# Side-chain substitutions in a minibinder for a Nocardioides anti-sigma factor antagonist

The target, an anti-sigma factor antagonist from Nocardioides or possibly one domain of it, has the sequence: MQFSLQSTVTPPDVTLELSGELDIFTADQVSREVDRALWSGCRRALLDTSEVTFVDASALGVLARARDLMRSCAGTMEIVSFSPVVLRLCLLTGLSSLLSDPPKAAVAS

The starting design is a 73-residue minibinder: NRIREFVDEVIEQVDDEEEKEELRELFGNAFNAEERYRRRGGGDPDEVRERVRFQLYDLAENVEEVIEERRRQ

The two are predicted to dock like this:
Amino acid sequence: MQFSLQSTVTPPDVTLELSGELDIFTADQVSREVDRALWSGCRRALLDTSEVTFVDASALGVLARARDLMRSCAGTMEIVSFSPVVLRLCLLTGLSSLLSDPPKAAVAS
Amino acid sequence: NRIREFVDEVIEQVDDEEEKEELRELFGNAFNAEERYRRRGGGDPDEVRERVRFQLYDLAENVEEVIEERRRQ
């Protein structure tokens, strides 16, 4: 499965659509797009991983660090759509904070 | 390899056999990817190794915390 990244900028949001395999190099591409979006004034990064078929441990780590960077810039990053593999691995490794809070925004109303 | 040994020790602490196997696959994929990229020379192989090691160590610590949290319940 070939990796693919599609970036859609709608300030203050950037949406990154991912497909294929996430490893340290392809996760770095995601991180660089997040950096670029920050530079363009975006402060909310939304990752769609519904077509991701493979994730290794290092990719999860890169994404977590990218989220920390976003937060240090008063922004946010979250995975808003998950393939089953992404969901399961985040739960197993205690990284559920990378997953978007499920639509808990409705709870605040 | 000290990182690999640590990861193996953490995984052995997991009670559920299915979860052990899933974690072995998750970490194994990253170790295999590091070796593949190191050999292909897609960048500085020492930098790739250190980045992968850093991420795997952090993730294994997270798994340890999950195990401890479950045992407190």
């Amino acid at each position: 499965m070939q990796f693919s990244l599609q970036s859609t900028v709608t300030p203050p949001d950037v949406t990154l659509e991912l497909s294929g395999e996430l490893d340290i190099f392809t996760a770095d591409q995601v991180s660089r797009e997040v950096d670029r979006a920050l530079w363009s004034g975006c402060r909310r990064a939304l990752l769609d991983t519904s077509e991701v078929t493979f994730v290794d441990a290092s990719a999860l780590g890169v994404l977590a660090r990218a989220r920390d960077l976003m937060r240090s810039c008063a922004g946010t990053m979250e995975i808003v759509s998950f393939s089953p593999v992404v969901l399961r691995l985040c739960l197993l490794t205690g990284l559920s904070s990378l997953l978007s809070d499920p639509p808990k925004a409705a709870v605040a109303s | 390899n000290r990182i690999r040994e640590f990861v193996d020790e953490v995984i052995e602490q997991v009670d559920d056999e299915e979860e052990k196997e899933e974690l072995r696959e998750l970490f194994g994929n990253a170790f295999n990817a590091e070796e593949r990229y190191r050999r292909r020379g897609g960048g500085d192989p020492d930098e790739v190794r250190e980045r992968v090691r850093f991420q795997l160590y952090d993730l294994a610590e997270n798994v340890e915390e999950v195990i401890e949290e479950r045992r407190r319940q």

The binder's second and third helices lie against a largely helical site. Here the target presents nonpolar side chains (Ile24, Phe25, Phe54, Ala57, Leu89, Leu92), the small Gly61 and Thr93, and charged residues including Asp28, Asp56 and Arg88. All structures and binding outcomes described here come from computation, not measurement. Each candidate carries substitutions in the binder and is compared with the parent, the best design up to that point.

## 1. Positions 23 and 26

Glutamate in place of Leu23 and glutamine in place of Leu26 are predicted to be severely damaging. The parent's Leu26 rests on target Asp56, Ala57 and Leu89, while Leu23 grazes target Leu92 and Thr93. The candidate has no reliable bound arrangement, plausibly because polar groups are costly to bury here.

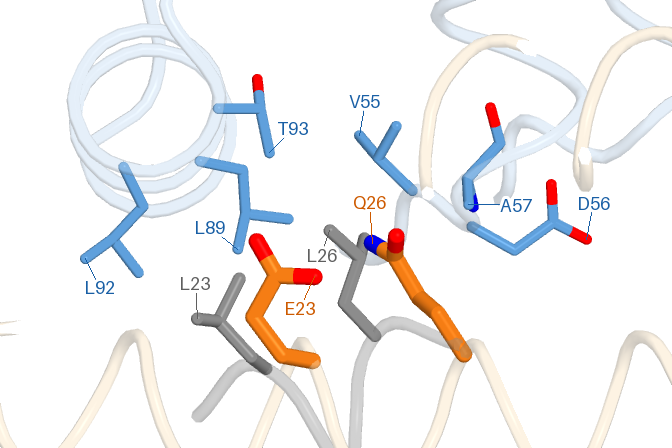
Gln26 and Glu23 overlaid on the parent's pose near target Ala57, Leu89 and Leu92, with old side chains gray, new ones orange and target residues blue. In every panel, a dashed line is a polar contact in that particular model; the discussion ignores those that don't recur across predictions.

## 2. Positions 47 and 58

With arginine in place of Glu47 and serine in place of Asp58, the predicted effect is positive. Neither position touches the target steadily, before or after, so direct contacts do not explain the gain. Elsewhere, binder Gln55 gains a hydrogen bond to the backbone of target Val62. This candidate becomes the parent.

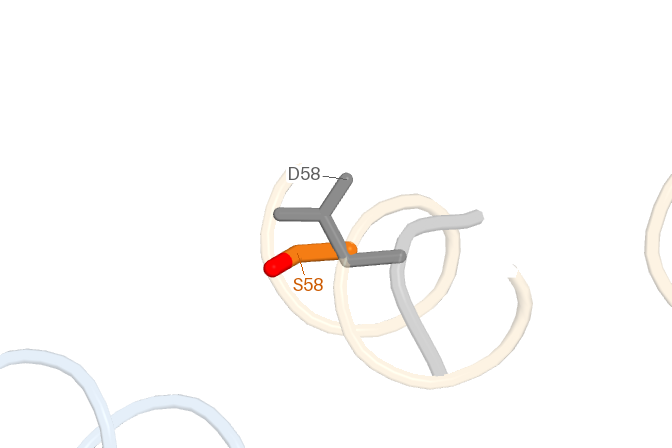
Serine in place of Asp58, with no target residue near enough to draw.

## 3. Positions 22 and 37

Leucine in place of Glu22 and lysine in place of Tyr37 are predicted to be tolerated, with little net change. Leu22 exchanges a salt bridge to target Arg88 for packing against it. Lys37 retains target Phe25 but loses the tyrosine's contacts with Asp23 and Ile24. The parent is kept.

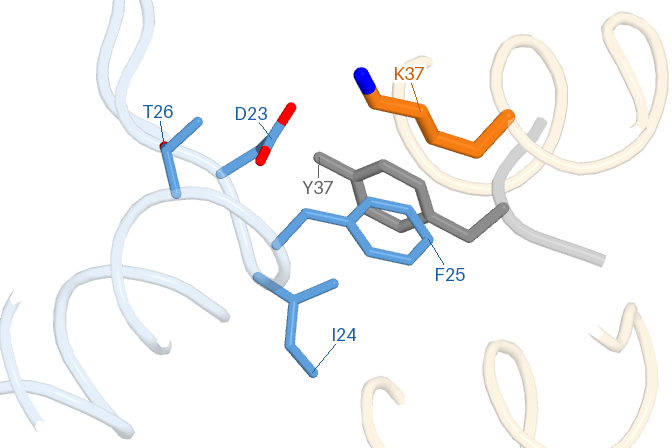
Lysine in place of Tyr37, beside target Asp23, Ile24 and Phe25.

## 4. Positions 19 and 60

A candidate with aspartate in place of Glu19 and lysine in place of Ala60 scores far below the parent and cannot be placed confidently on the target. Glu19 lies against target Leu92 in the parent, whereas Ala60 has no lasting target contact. This pair alone cannot show which substitution is responsible.

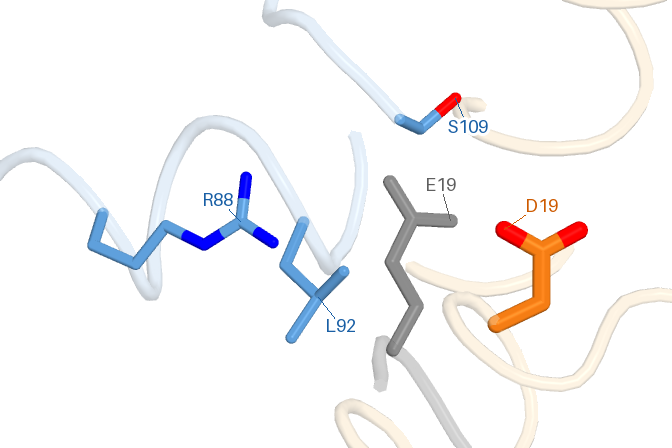
Aspartate in place of Glu19, overlaid on the parent's pose near target Arg88 and Leu92.

## 5. Positions 26 and 51

Phenylalanine in place of Leu26, with leucine in place of Arg51, is predicted to be advantageous. Position 26 keeps its backbone hydrogen bond to target Ala57, and the ring now reaches Val85 and Leu92 as well as Leu89. Position 51 trades a salt bridge with target Asp28 for packing on Ile24. Either nonpolar gain could contribute, and both are carried forward.

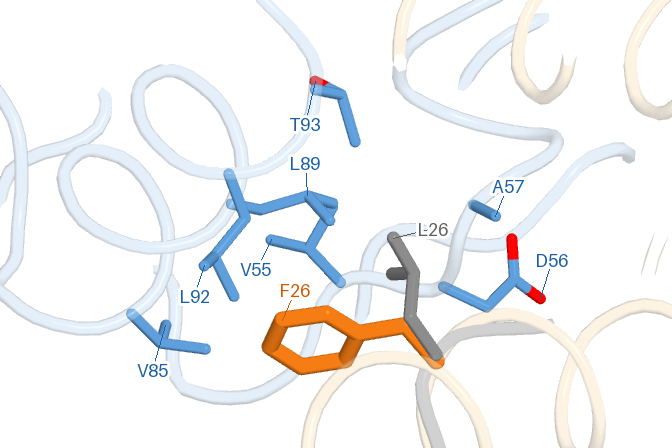
Phenylalanine in place of Leu26, among target Ala57, Val85, Leu89 and Leu92.

## 6. Positions 19 and 22

Aspartate in place of Glu19 and leucine in place of Glu22 give a candidate that scores above the parent and replaces it. Asp19 preserves the salt bridge to target Arg88, and binder Asp16 gains one, perhaps freeing position 22 for a nonpolar role against target Phe54, Arg88 and Leu89. In retrospect, Lys60 is the likelier source of the damage in candidate 4.

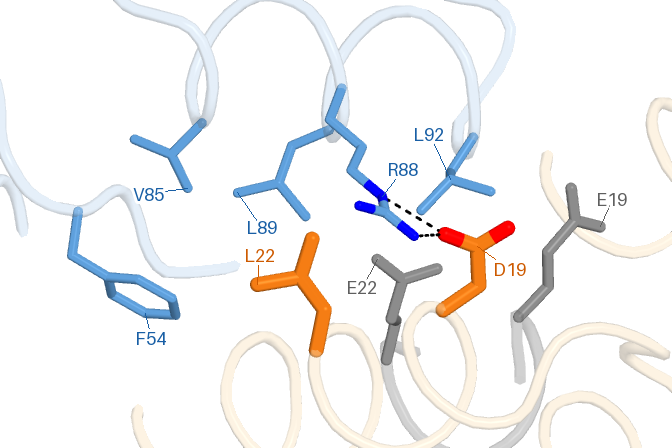
Leu22 and Asp19 in place of glutamates, near target Phe54, Arg88 and Leu89.

## 7. Positions 40 and 55

The predicted effect of alanine in place of Arg40 and valine in place of Gln55 is negative. Alanine no longer reaches target Phe25. Valine still meets target Gly61, but its branched side chain suits a helix less well than glutamine, so either change may matter.

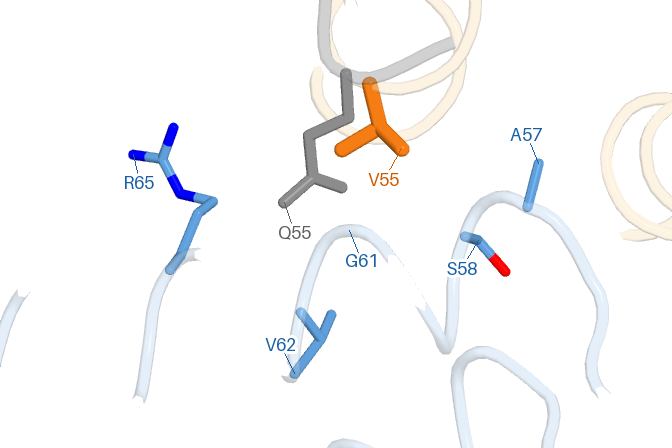
Valine in place of Gln55, facing target Ser58, Gly61 and Val62.

## 8. Positions 25 and 26

Methionine in place of Glu25 and leucine in place of Phe26 score far below the parent. Met25 loses the glutamate's contact with target Phe54. Leu26 keeps most of the ring's partners but not target Thr93, suggesting that it fills this space less completely.

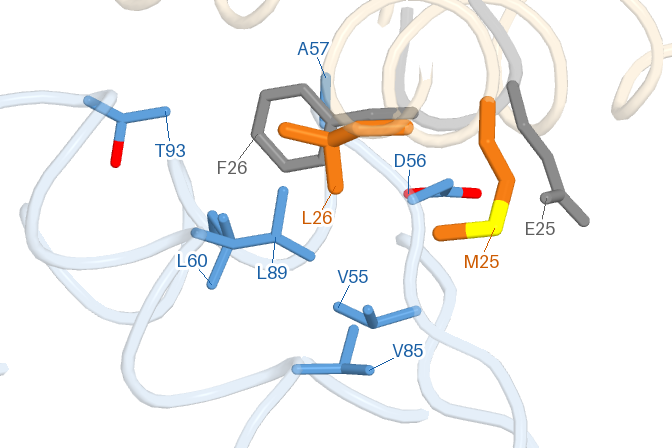
Leu26 and Met25 in place of phenylalanine and glutamate, near target Ala57, Leu89 and Thr93.

## 9. Positions 15 and 63

Glutamate in place of Asp15, with alanine in place of Val63, is predicted to be damaging. Loop position 15 has no steady target contact in either form. Valine packs against target Thr93, which alanine only brushes, making the smaller side chain the more probable cause.

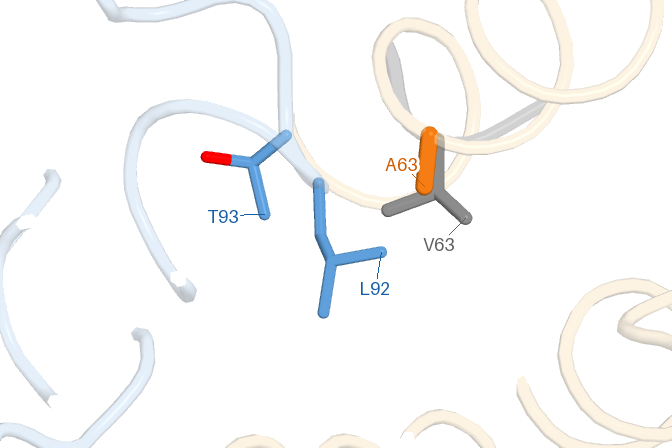
Alanine in place of Val63, beside target Leu92 and Thr93.

## 10. Positions 18 and 22

For methionine in place of Glu18 and phenylalanine in place of Leu22, the predicted effect is strongly negative. Uncharged Met18 cannot keep the salt bridge to target Arg88, and binder Asp16 loses its bridge too. Phe22 gains target Val85 and Leu92 but leaves Phe54. Lost charge pairing or an ill-fitting ring could explain the result.

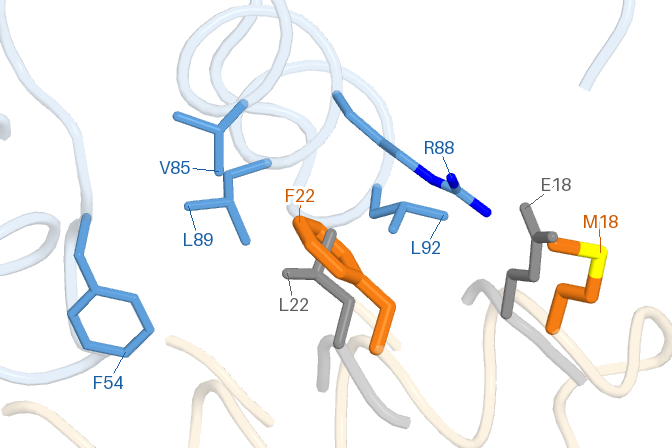
Phe22 and Met18 in place of leucine and glutamate, near target Phe54, Val85 and Arg88.

## 11. Positions 37 and 63

With glycine in place of Tyr37 and tyrosine in place of Val63, the candidate scores below the parent. Glycine, which tends to loosen helices, gives up target Ile24 and scarcely reaches Phe25, while Tyr63 loses target Thr93. The binder shifts, and a new salt bridge from its Arg47 to target Asp28 does not appear to compensate.

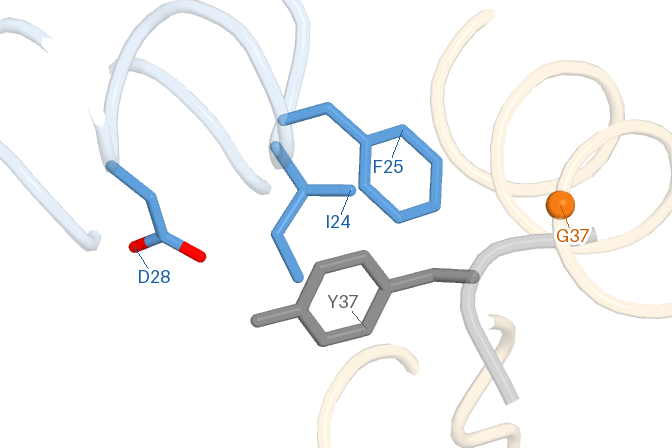
Glycine in place of Tyr37, beside target Ile24 and Phe25.

## 12. Positions 55 and 56

Phenylalanine in place of Gln55 and glutamine in place of Leu56 are predicted to be highly damaging. Phe55 adds target Leu60 to its contact with Gly61, but Gln56 loses target Ala57. A polar amide probably covers that methyl group poorly, although the new ring may also crowd the site.

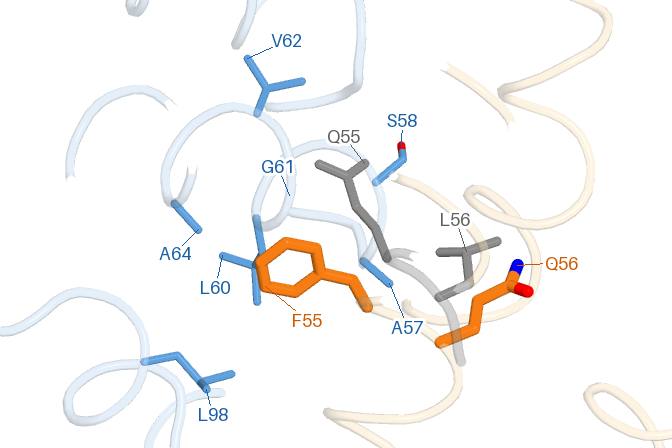
Phe55 and Gln56 in place of glutamine and leucine, near target Ala57, Leu60 and Gly61.

## 13. Positions 3 and 37

Leucine in place of Ile3 and alanine in place of Tyr37 score about level with the parent, which is retained. Position 3 remains away from the target. Ala37 loses target Ile24 but still meets Phe25, implying that the tyrosine ring is dispensable. Binder Asp16 loses its salt bridge to target Arg88 here too, so that loss alone is unlikely to explain other declines.

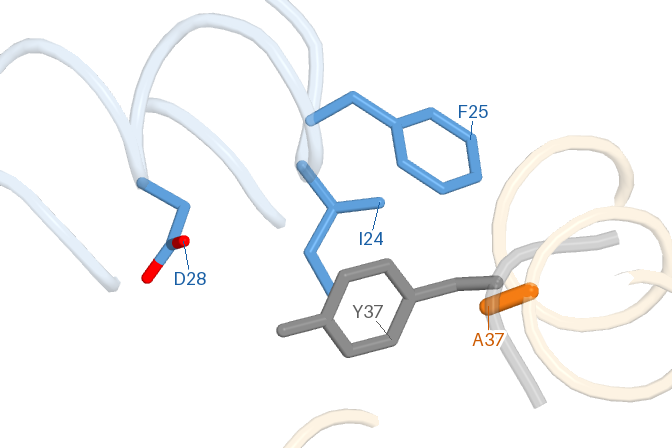
Alanine in place of Tyr37, beside target Ile24 and Phe25.

## 14. Positions 26 and 30

Methionine in place of Phe26 and asparagine in place of Ala30 have a negative predicted effect. Met26 loses target Val55 and Leu60. Asn30 forms hydrogen bonds to target Asp56, Ser58 and the Ala57 backbone, but these may not repay the reduced packing or the cost of shedding water from an amide.

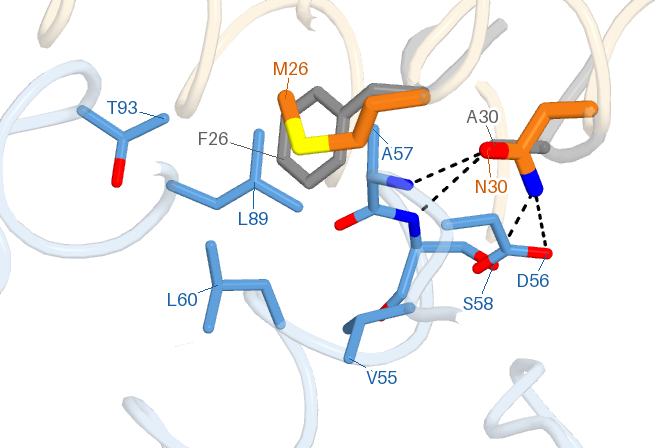
Met26 and Asn30 in place of phenylalanine and alanine, near target Asp56, Ala57 and Ser58.

## 15. Positions 56 and 59

Tyrosine in place of Leu56, with valine in place of Leu59, scores far below the parent. Both leucines rest on target Ala57. Tyr56 keeps that contact, whereas the shorter Val59 meets target Thr93 instead. The leucine pair presumably fits around Ala57 more closely.

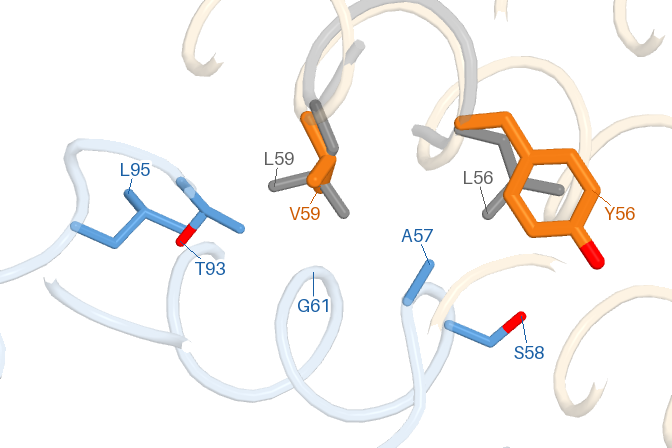
Tyr56 and Val59 in place of leucines, near target Ala57 and Thr93.

## 16. Positions 25 and 63

The predicted effect is sharply negative for leucine in place of Glu25 and tryptophan in place of Val63. Leu25 still meets target Phe54 and Trp63 still meets target Thr93, so these contacts do not account for the decline. Tryptophan's bulk and the lost negative charge are both possible causes.

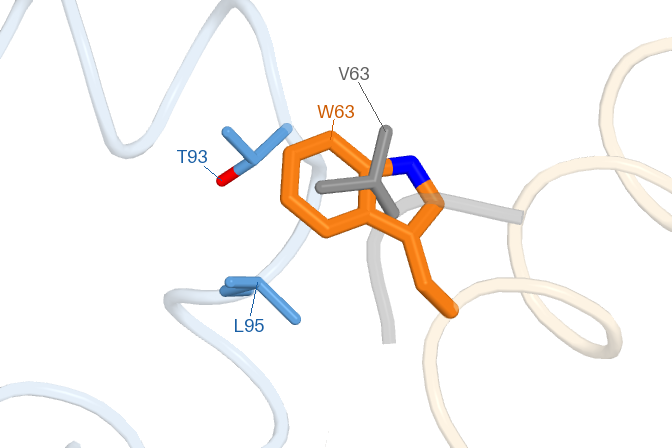
Tryptophan in place of Val63 near target Thr93 and Leu95, with the parent overlaid on the new pose.

## 17. Positions 19 and 29

Glycine in place of Asp19 and tyrosine in place of Asn29 are predicted to be very damaging. Gly19 forfeits the salt bridge to target Arg88 and most contact with Leu92. Tyr29 settles on target Phe54, which asparagine only skims, but binder Glu25 loses that partner and binder Phe26 loses its backbone hydrogen bond to target Ala57.

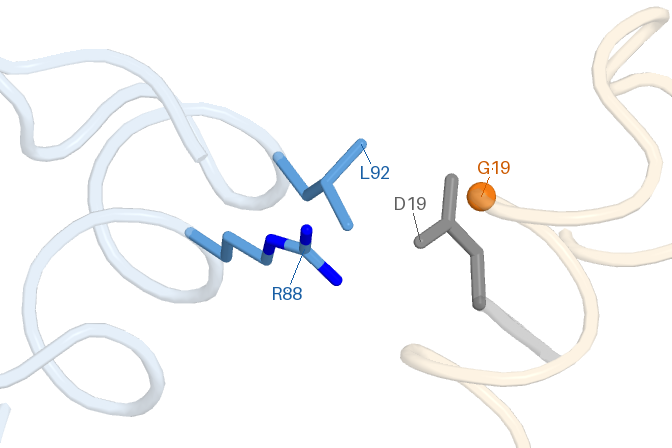
Glycine in place of Asp19, beside target Arg88 and Leu92.

## What the target asks of a binder

The best design overall is candidate 6, which scores far above the starting design and has a confidently predicted interface. It carries the substitutions Asp19, Leu22, Phe26, Arg47, Leu51 and Ser58: NRIREFVDEVIEQVDDEEDKELLREFFGNAFNAEERYRRRGGGDPDRVRELVRFQLYSLAENVEEVIEERRRQ

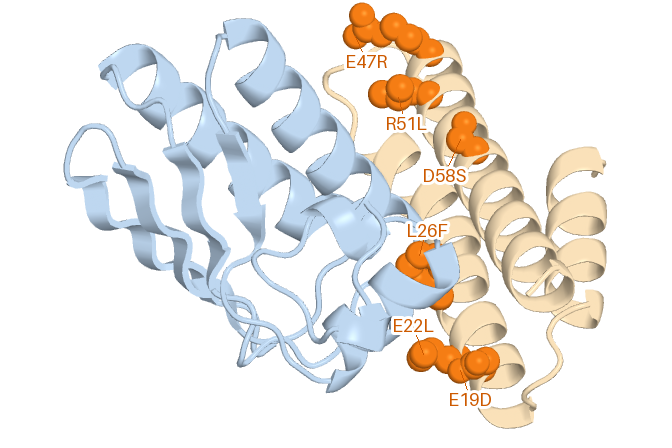
The final complex, with the target pale blue, the binder pale orange and side chains that differ from the start as orange spheres.

Because substitutions come in pairs, preferences at single positions remain inferences. The predictions favor a nonpolar center, with phenylalanine at binder position 26 between target Ala57, Leu89 and Thr93, flanked by leucines at 22 and 23 and a small alanine at 30. They also favor leucines at binder positions 56 and 59 over target Ala57, and valine at 63 against Thr93. At the edge, they favor acidic binder residues at 18 and 19 to pair with target Arg88, and retaining binder Glu25 beside target Phe54 and binder Arg40 beside target Phe25. Binder position 37 appears permissive, accepting alanine or lysine.

The predictions argue against polar side chains at binder positions 23, 26 and 56, lysine at 60, either alanine or a large ring at 63, and glycine in the second helix. Extra hydrogen bonds or aromatic contacts bring no predicted benefit in candidates that also give up central packing or charge pairing with target Arg88.